We start with a 68-residue minibinder that lays three helices against a bacterial DUF6985 domain-containing protein. The structures and binding effects we follow all come from computation, not measurement.

Target sequence: MLHDIFGEITFDIGWKRETDISLFGKNYTVKLKIQAYFEEDGITQEQEKSYLAYREDEAGKLHAAEALLRSYSDAPTTRFCPKTLLFGRDGSCALLFDDVEEPEEGIAVCLLPEEKVVSQDEYL

Starting binder: NEYLERLIKEIEELIEKFKRGEYSEDRIIDVLSIAKAMSDKGPKFKKLKEENLKLRRKIRREKREANQ

Helix 1 rests on the target loop carrying Y37 and F38. Helix 2 runs past target I13, K16 and K33 and reaches L124 at the end of the chain. Helix 3 presents arginines to an acidic patch formed by target D98, E104 and D121. For now, this design is the running best.

## Round 1: E2P

We begin with E2P in helix 1, where the glutamate has no lasting contact with the target. Predicted affinity is essentially unchanged, so we keep the original. Proline makes no steady contact either, and is probably tolerated because a helix's first turn accommodates it easily.

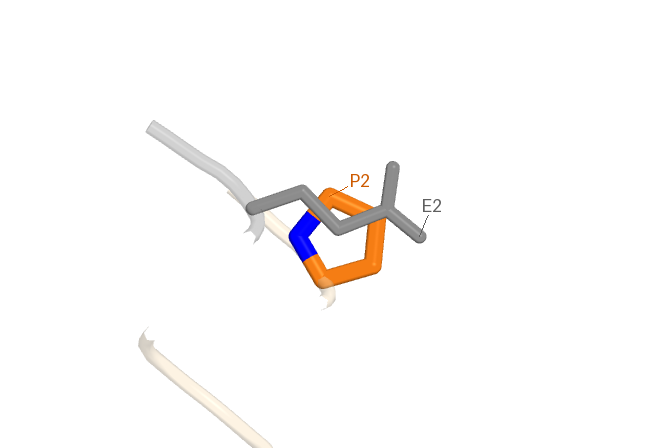
E2P, with no target residue near enough to draw; close-ups show old side chains in gray, new ones in orange and target residues in blue. In every panel, a dashed line is a polar contact in that particular model; some don't hold up in repeat predictions, and the text doesn't count them.

## Round 2: E10F

Further along helix 1, E10F replaces a glutamate lying against target F38. The variant scores level with the running best and is set aside. The ring touches both target I13 and F38, but this added nonpolar contact is apparently not enough.

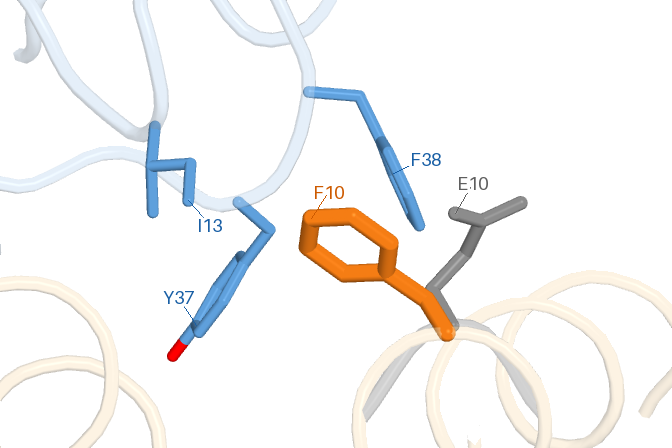
E10F with target I13, Y37 and F38.

## Round 3: E10F, K36H, K63E

Now E10F comes with K36H and K63E. Binder E10 touches target F38, while K63 has no steady partner. In helix 2, K36 lies against target Y123 and L124 and hydrogen-bonds to the Y123 backbone.

The combination is computed to be neutral and is dropped. F10 touches target F38, H36 retains only target L124, and E63 finds no partner. The lost hydrogen bond may matter little, unless another edit compensates.

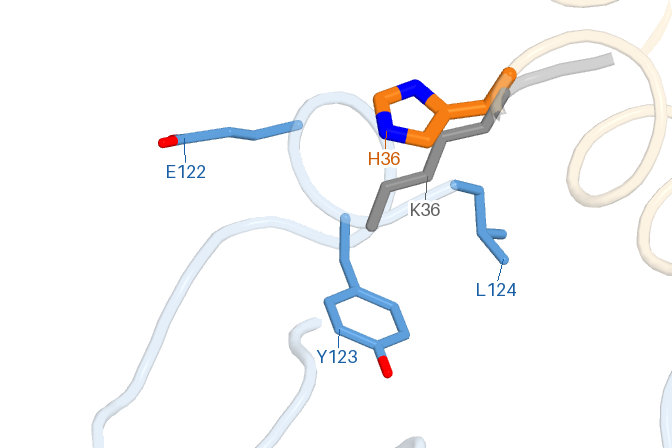
K36H with target E122, Y123 and L124.

## Round 4: D30W

In helix 2, D30W removes an aspartate that touches target I13 and forms salt bridges with target K16 and K33. There is no predicted gain or loss, and D30 stays. Tryptophan lies against target I13 and Y37 and hydrogen-bonds to the target's A36 backbone, plausibly making up for the lost charge pairing.

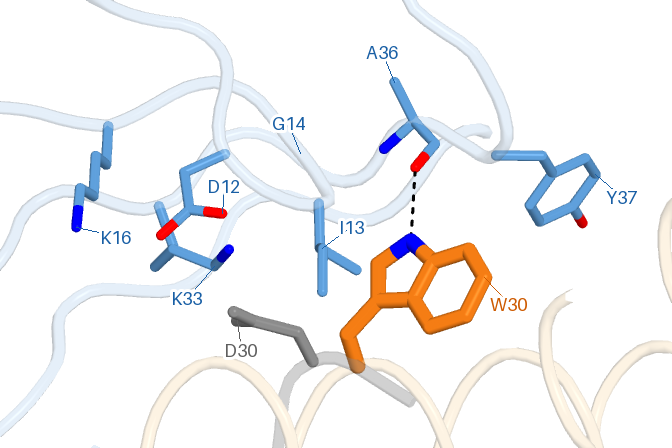
D30W with target I13, K16, K33, A36 and Y37.

## Round 5: E10Y

E10Y returns to the glutamate beside target F38. Predicted affinity holds steady, as does the running best. Tyrosine keeps that contact, while binder D26 and D30 lose salt bridges to target K33 and K16, respectively. An aromatic ring here seems to offer little by itself.

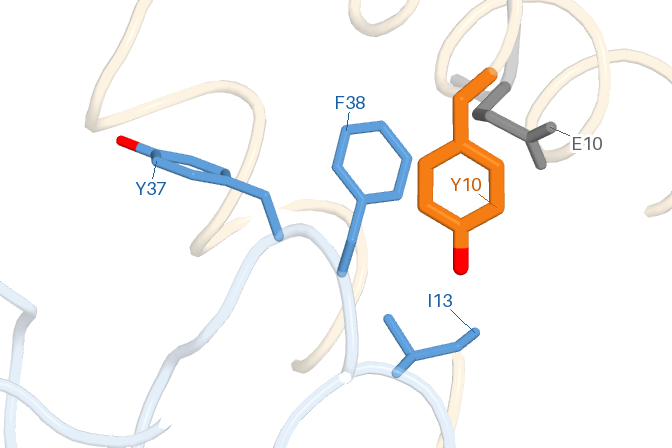
E10Y with target I13, Y37 and F38.

## Round 6: K36R

K36R changes the lysine that reaches target Y123 and L124. It scores about the same and is not retained. Arginine reproduces both the packing and the hydrogen bond to the target's Y123 backbone, so the two long, positive side chains look interchangeable.

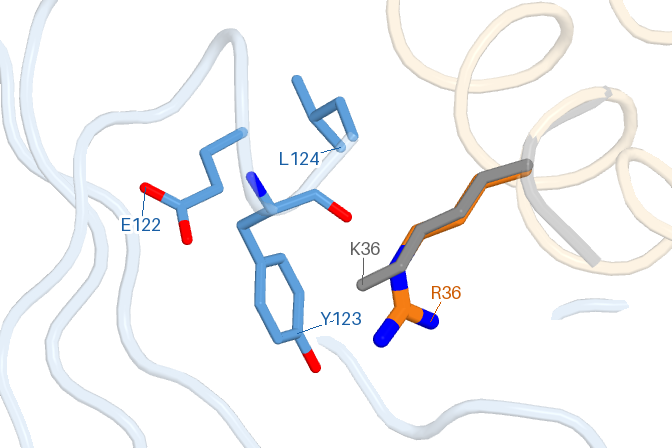
K36R with target E122, Y123 and L124.

## Round 7: Y23F, K36R, R57W

Here K36R is joined by Y23F and R57W. Binder Y23 sits in a loop without steady target contact, K36 meets target Y123 and L124, and R57 in helix 3 pairs with target D121.

The computed effect is negligible, so we move on without them. F23 remains unengaged, and R36 does what lysine did. W57 lies against target E104 and D121 and hydrogen-bonds to the latter, perhaps substituting for the salt bridge.

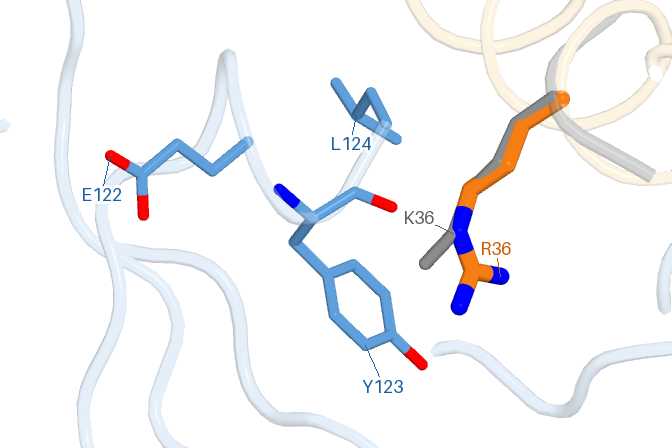
K36R with target E122, Y123 and L124.

## Round 8: R64A

Late in helix 3, R64A shortens an arginine that touches target P103 and pairs with target E104. Predicted affinity stays put, and we keep R64. Alanine still touches the proline, and binder R60 gains a hydrogen bond to the target's E104 backbone. With other arginines nearby, this salt bridge appears dispensable.

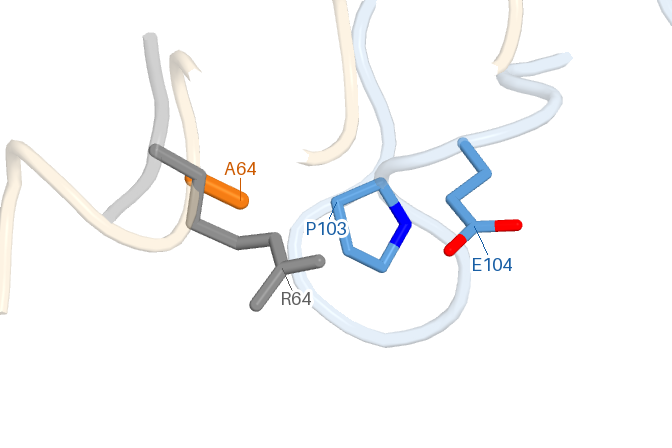
R64A with target P103 and E104.

## Round 9: E10F, L14Q, M38E

Next come E10F and L14Q in helix 1, with M38E in helix 2. The original residues touch target F38, I13 and Y37, respectively. Together they give a predicted gain and become part of the running best.

F10 spans target I13 and F38, Q14 only grazes target I13, and E38 adds a hydrogen bond to target Y37 while still lying against it. A tyrosine offers a hydroxyl as well as a ring, so a polar partner may suit it. Since E10F alone was neutral, the other edits probably contribute, but we cannot divide the credit.

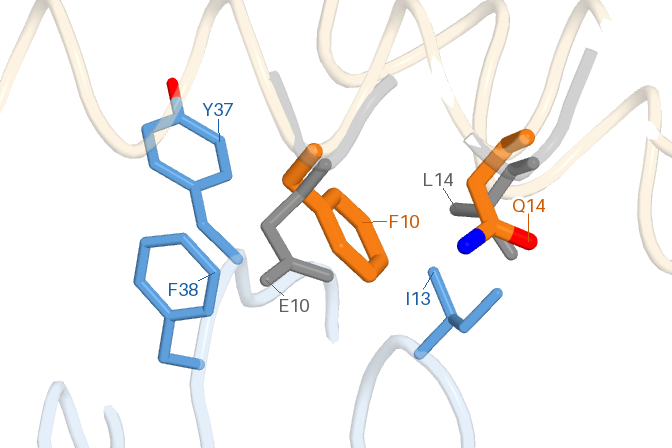
E10F and L14Q with target I13, Y37 and F38.

## Round 10: K49H

In helix 3, K49H replaces a lysine that just brushes target L124. Predicted affinity increases sharply, and we carry H49 forward.

Histidine settles against that leucine and hydrogen-bonds to its backbone. A compact ring with polar nitrogens likely holds the target's chain end better than a flexible lysine. The predicted gain comes even though binder K36 loses its hydrogen bond to target Y123 and binder R56 its salt bridge to target D121.

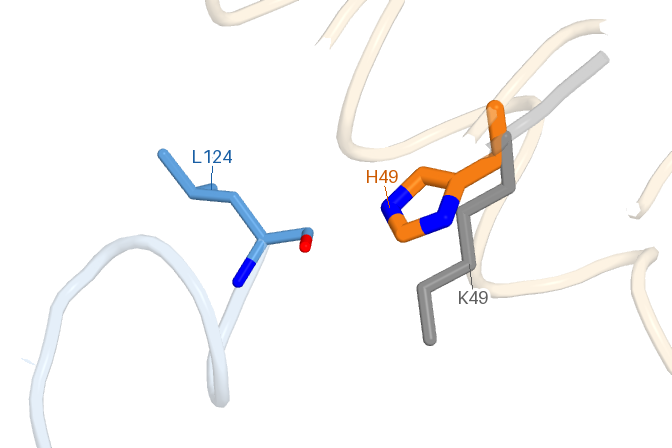
K49H with target L124.

## Round 11: I34M, A37T, R64I

This round combines I34M, A37T and R64I. In helix 2, I34 rests on target Y37, and A37 skims target Q35 and Y37. R64 meets target P103 and E104. The set is computed to be unfavorable and is discarded.

M34 reaches target I13 as well as Y37, T37 remains marginal, and I64 keeps the proline contact without the salt bridge. Alanine lost that bridge harmlessly, so a poorer fit in helix 2 is plausible, though no edit is isolated.

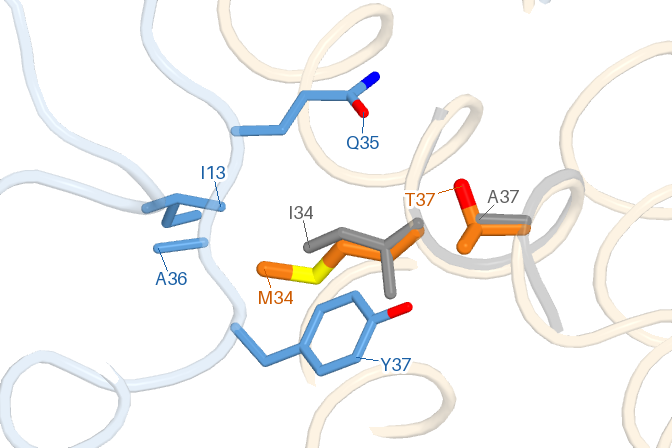
I34M and A37T with target I13, Q35, A36 and Y37.

## Round 12: D30S

D30S revisits the aspartate touching target I13 and paired with target K16 and K33. It scores above the running best and takes its place.

Serine still touches target I13, and hydrogen-bonds to both its backbone and target K33. Tryptophan also bonded to the backbone and was tolerated, so size alone is unlikely to explain this. Serine may benefit from engaging both backbone and lysine without the cost of burying a charge.

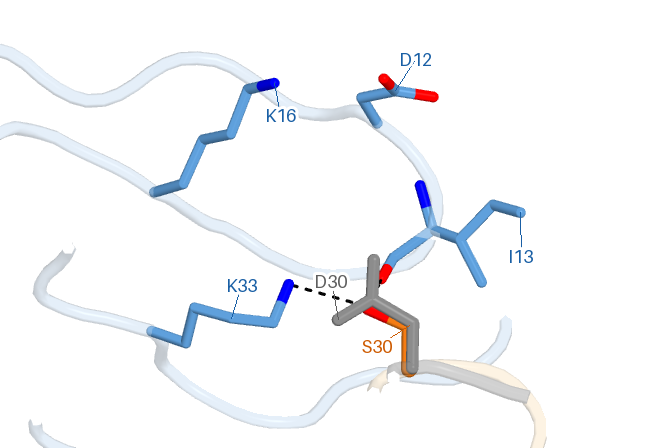
D30S with target D12, I13, K16 and K33.

## Round 13: E50K, N52L

E50K and N52L alter helix 3 residues with no steady target contact. The pair is computed to be favorable, and both are kept. Neither new residue engages the target, so contacts do not explain the result. Leucine's greater helix propensity, or added positive charge facing an acidic target, might contribute.

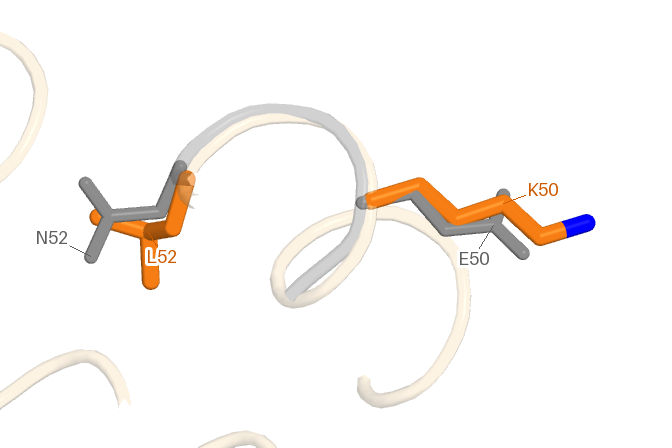
E50K and N52L, with no target residue near enough to draw.

## Round 14: S30T, I34V, R57S

Now we take S30T, I34V and R57S. Binder S30 hydrogen-bonds to target I13 and K33, and I34 lies against target Y37. R57 by now pairs with target E104, E105 and D121. The result is a predicted loss, leaving the running best in place.

T30 preserves serine's hydrogen bonds, and V34 still touches the tyrosine. S57 trades its salt bridges for a hydrogen bond to target E104. Weaker charge pairing or looser packing could be responsible.

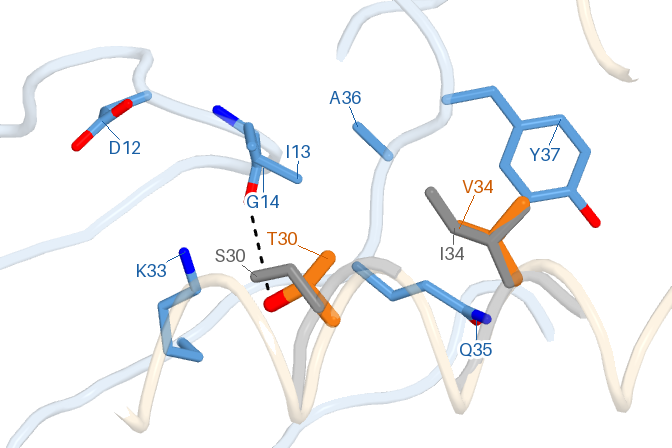
S30T and I34V with target I13, K33, Q35 and Y37.

## Round 15: L7W, S30V

L7W changes a helix 1 leucine resting on target Y37 and F38, while S30V replaces the serine bonded to target I13 and K33. Predicted affinity decreases, and neither is kept.

W7 retains leucine's partners, but binder Y3 loses its packing against target Y37, F38 and D41, perhaps displaced by the bulky ring. V30 touches target I13 and K33 but has no hydroxyl for hydrogen bonding. Either change could be costly.

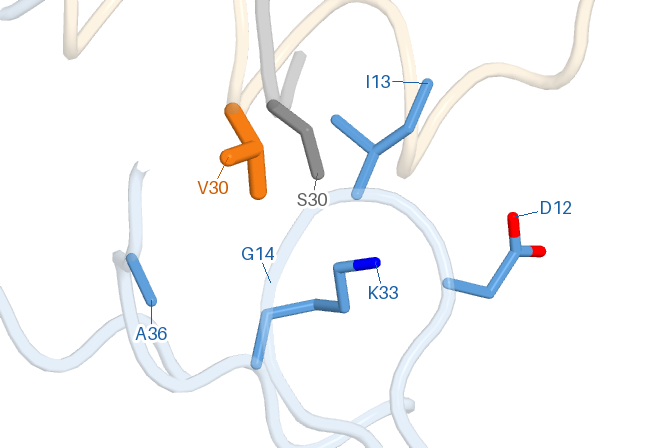
S30V with target D12, I13, K33 and A36.

## Round 16: I34V

I34V, on its own, trims the isoleucine against target Y37. It scores below the running best, so I34 stays. Valine touches the same tyrosine but, one carbon smaller, probably fills the space less well. That may also explain part of round 14's predicted loss.

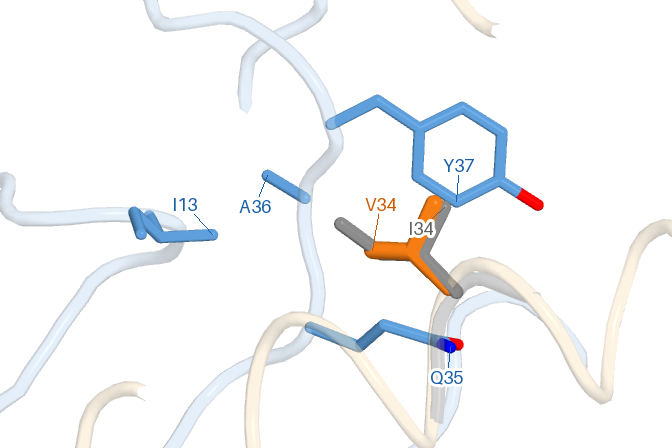
I34V with target I13, Q35, A36 and Y37.

## What this target wants

The best design overall comes from round 13 and carries E10F, L14Q, D30S, M38E, K49H, E50K and N52L. It scores far above the start, with a confidently predicted interface.

Final binder: NEYLERLIKFIEEQIEKFKRGEYSEDRIISVLSIAKAESDKGPKFKKLHKELLKLRRKIRREKREANQ

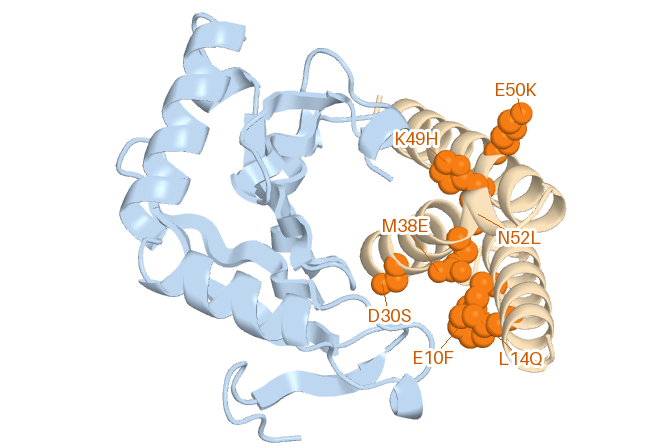
The final complex, with the target in pale blue, the binder in pale orange and side chains that differ from the start as orange spheres.

The predictions favor histidine at binder position 49, packing and hydrogen-bonding against target L124, and serine at 30, bonding to target K33 and the I13 backbone. Around target Y37 and F38, they favor keeping binder Y3, L7 and especially I34. Binder F10, Q14 and E38 are supported as a group, as are K50 and L52.

Helix 3's arginines complement the target's acidic patch, although the predictions tolerate alanine at binder position 64, and arginine can replace lysine at 36. They argue against valine at 34 and, less certainly because those edits came in groups, against methionine at 34, tryptophan at 7, valine at 30 and serine at 57.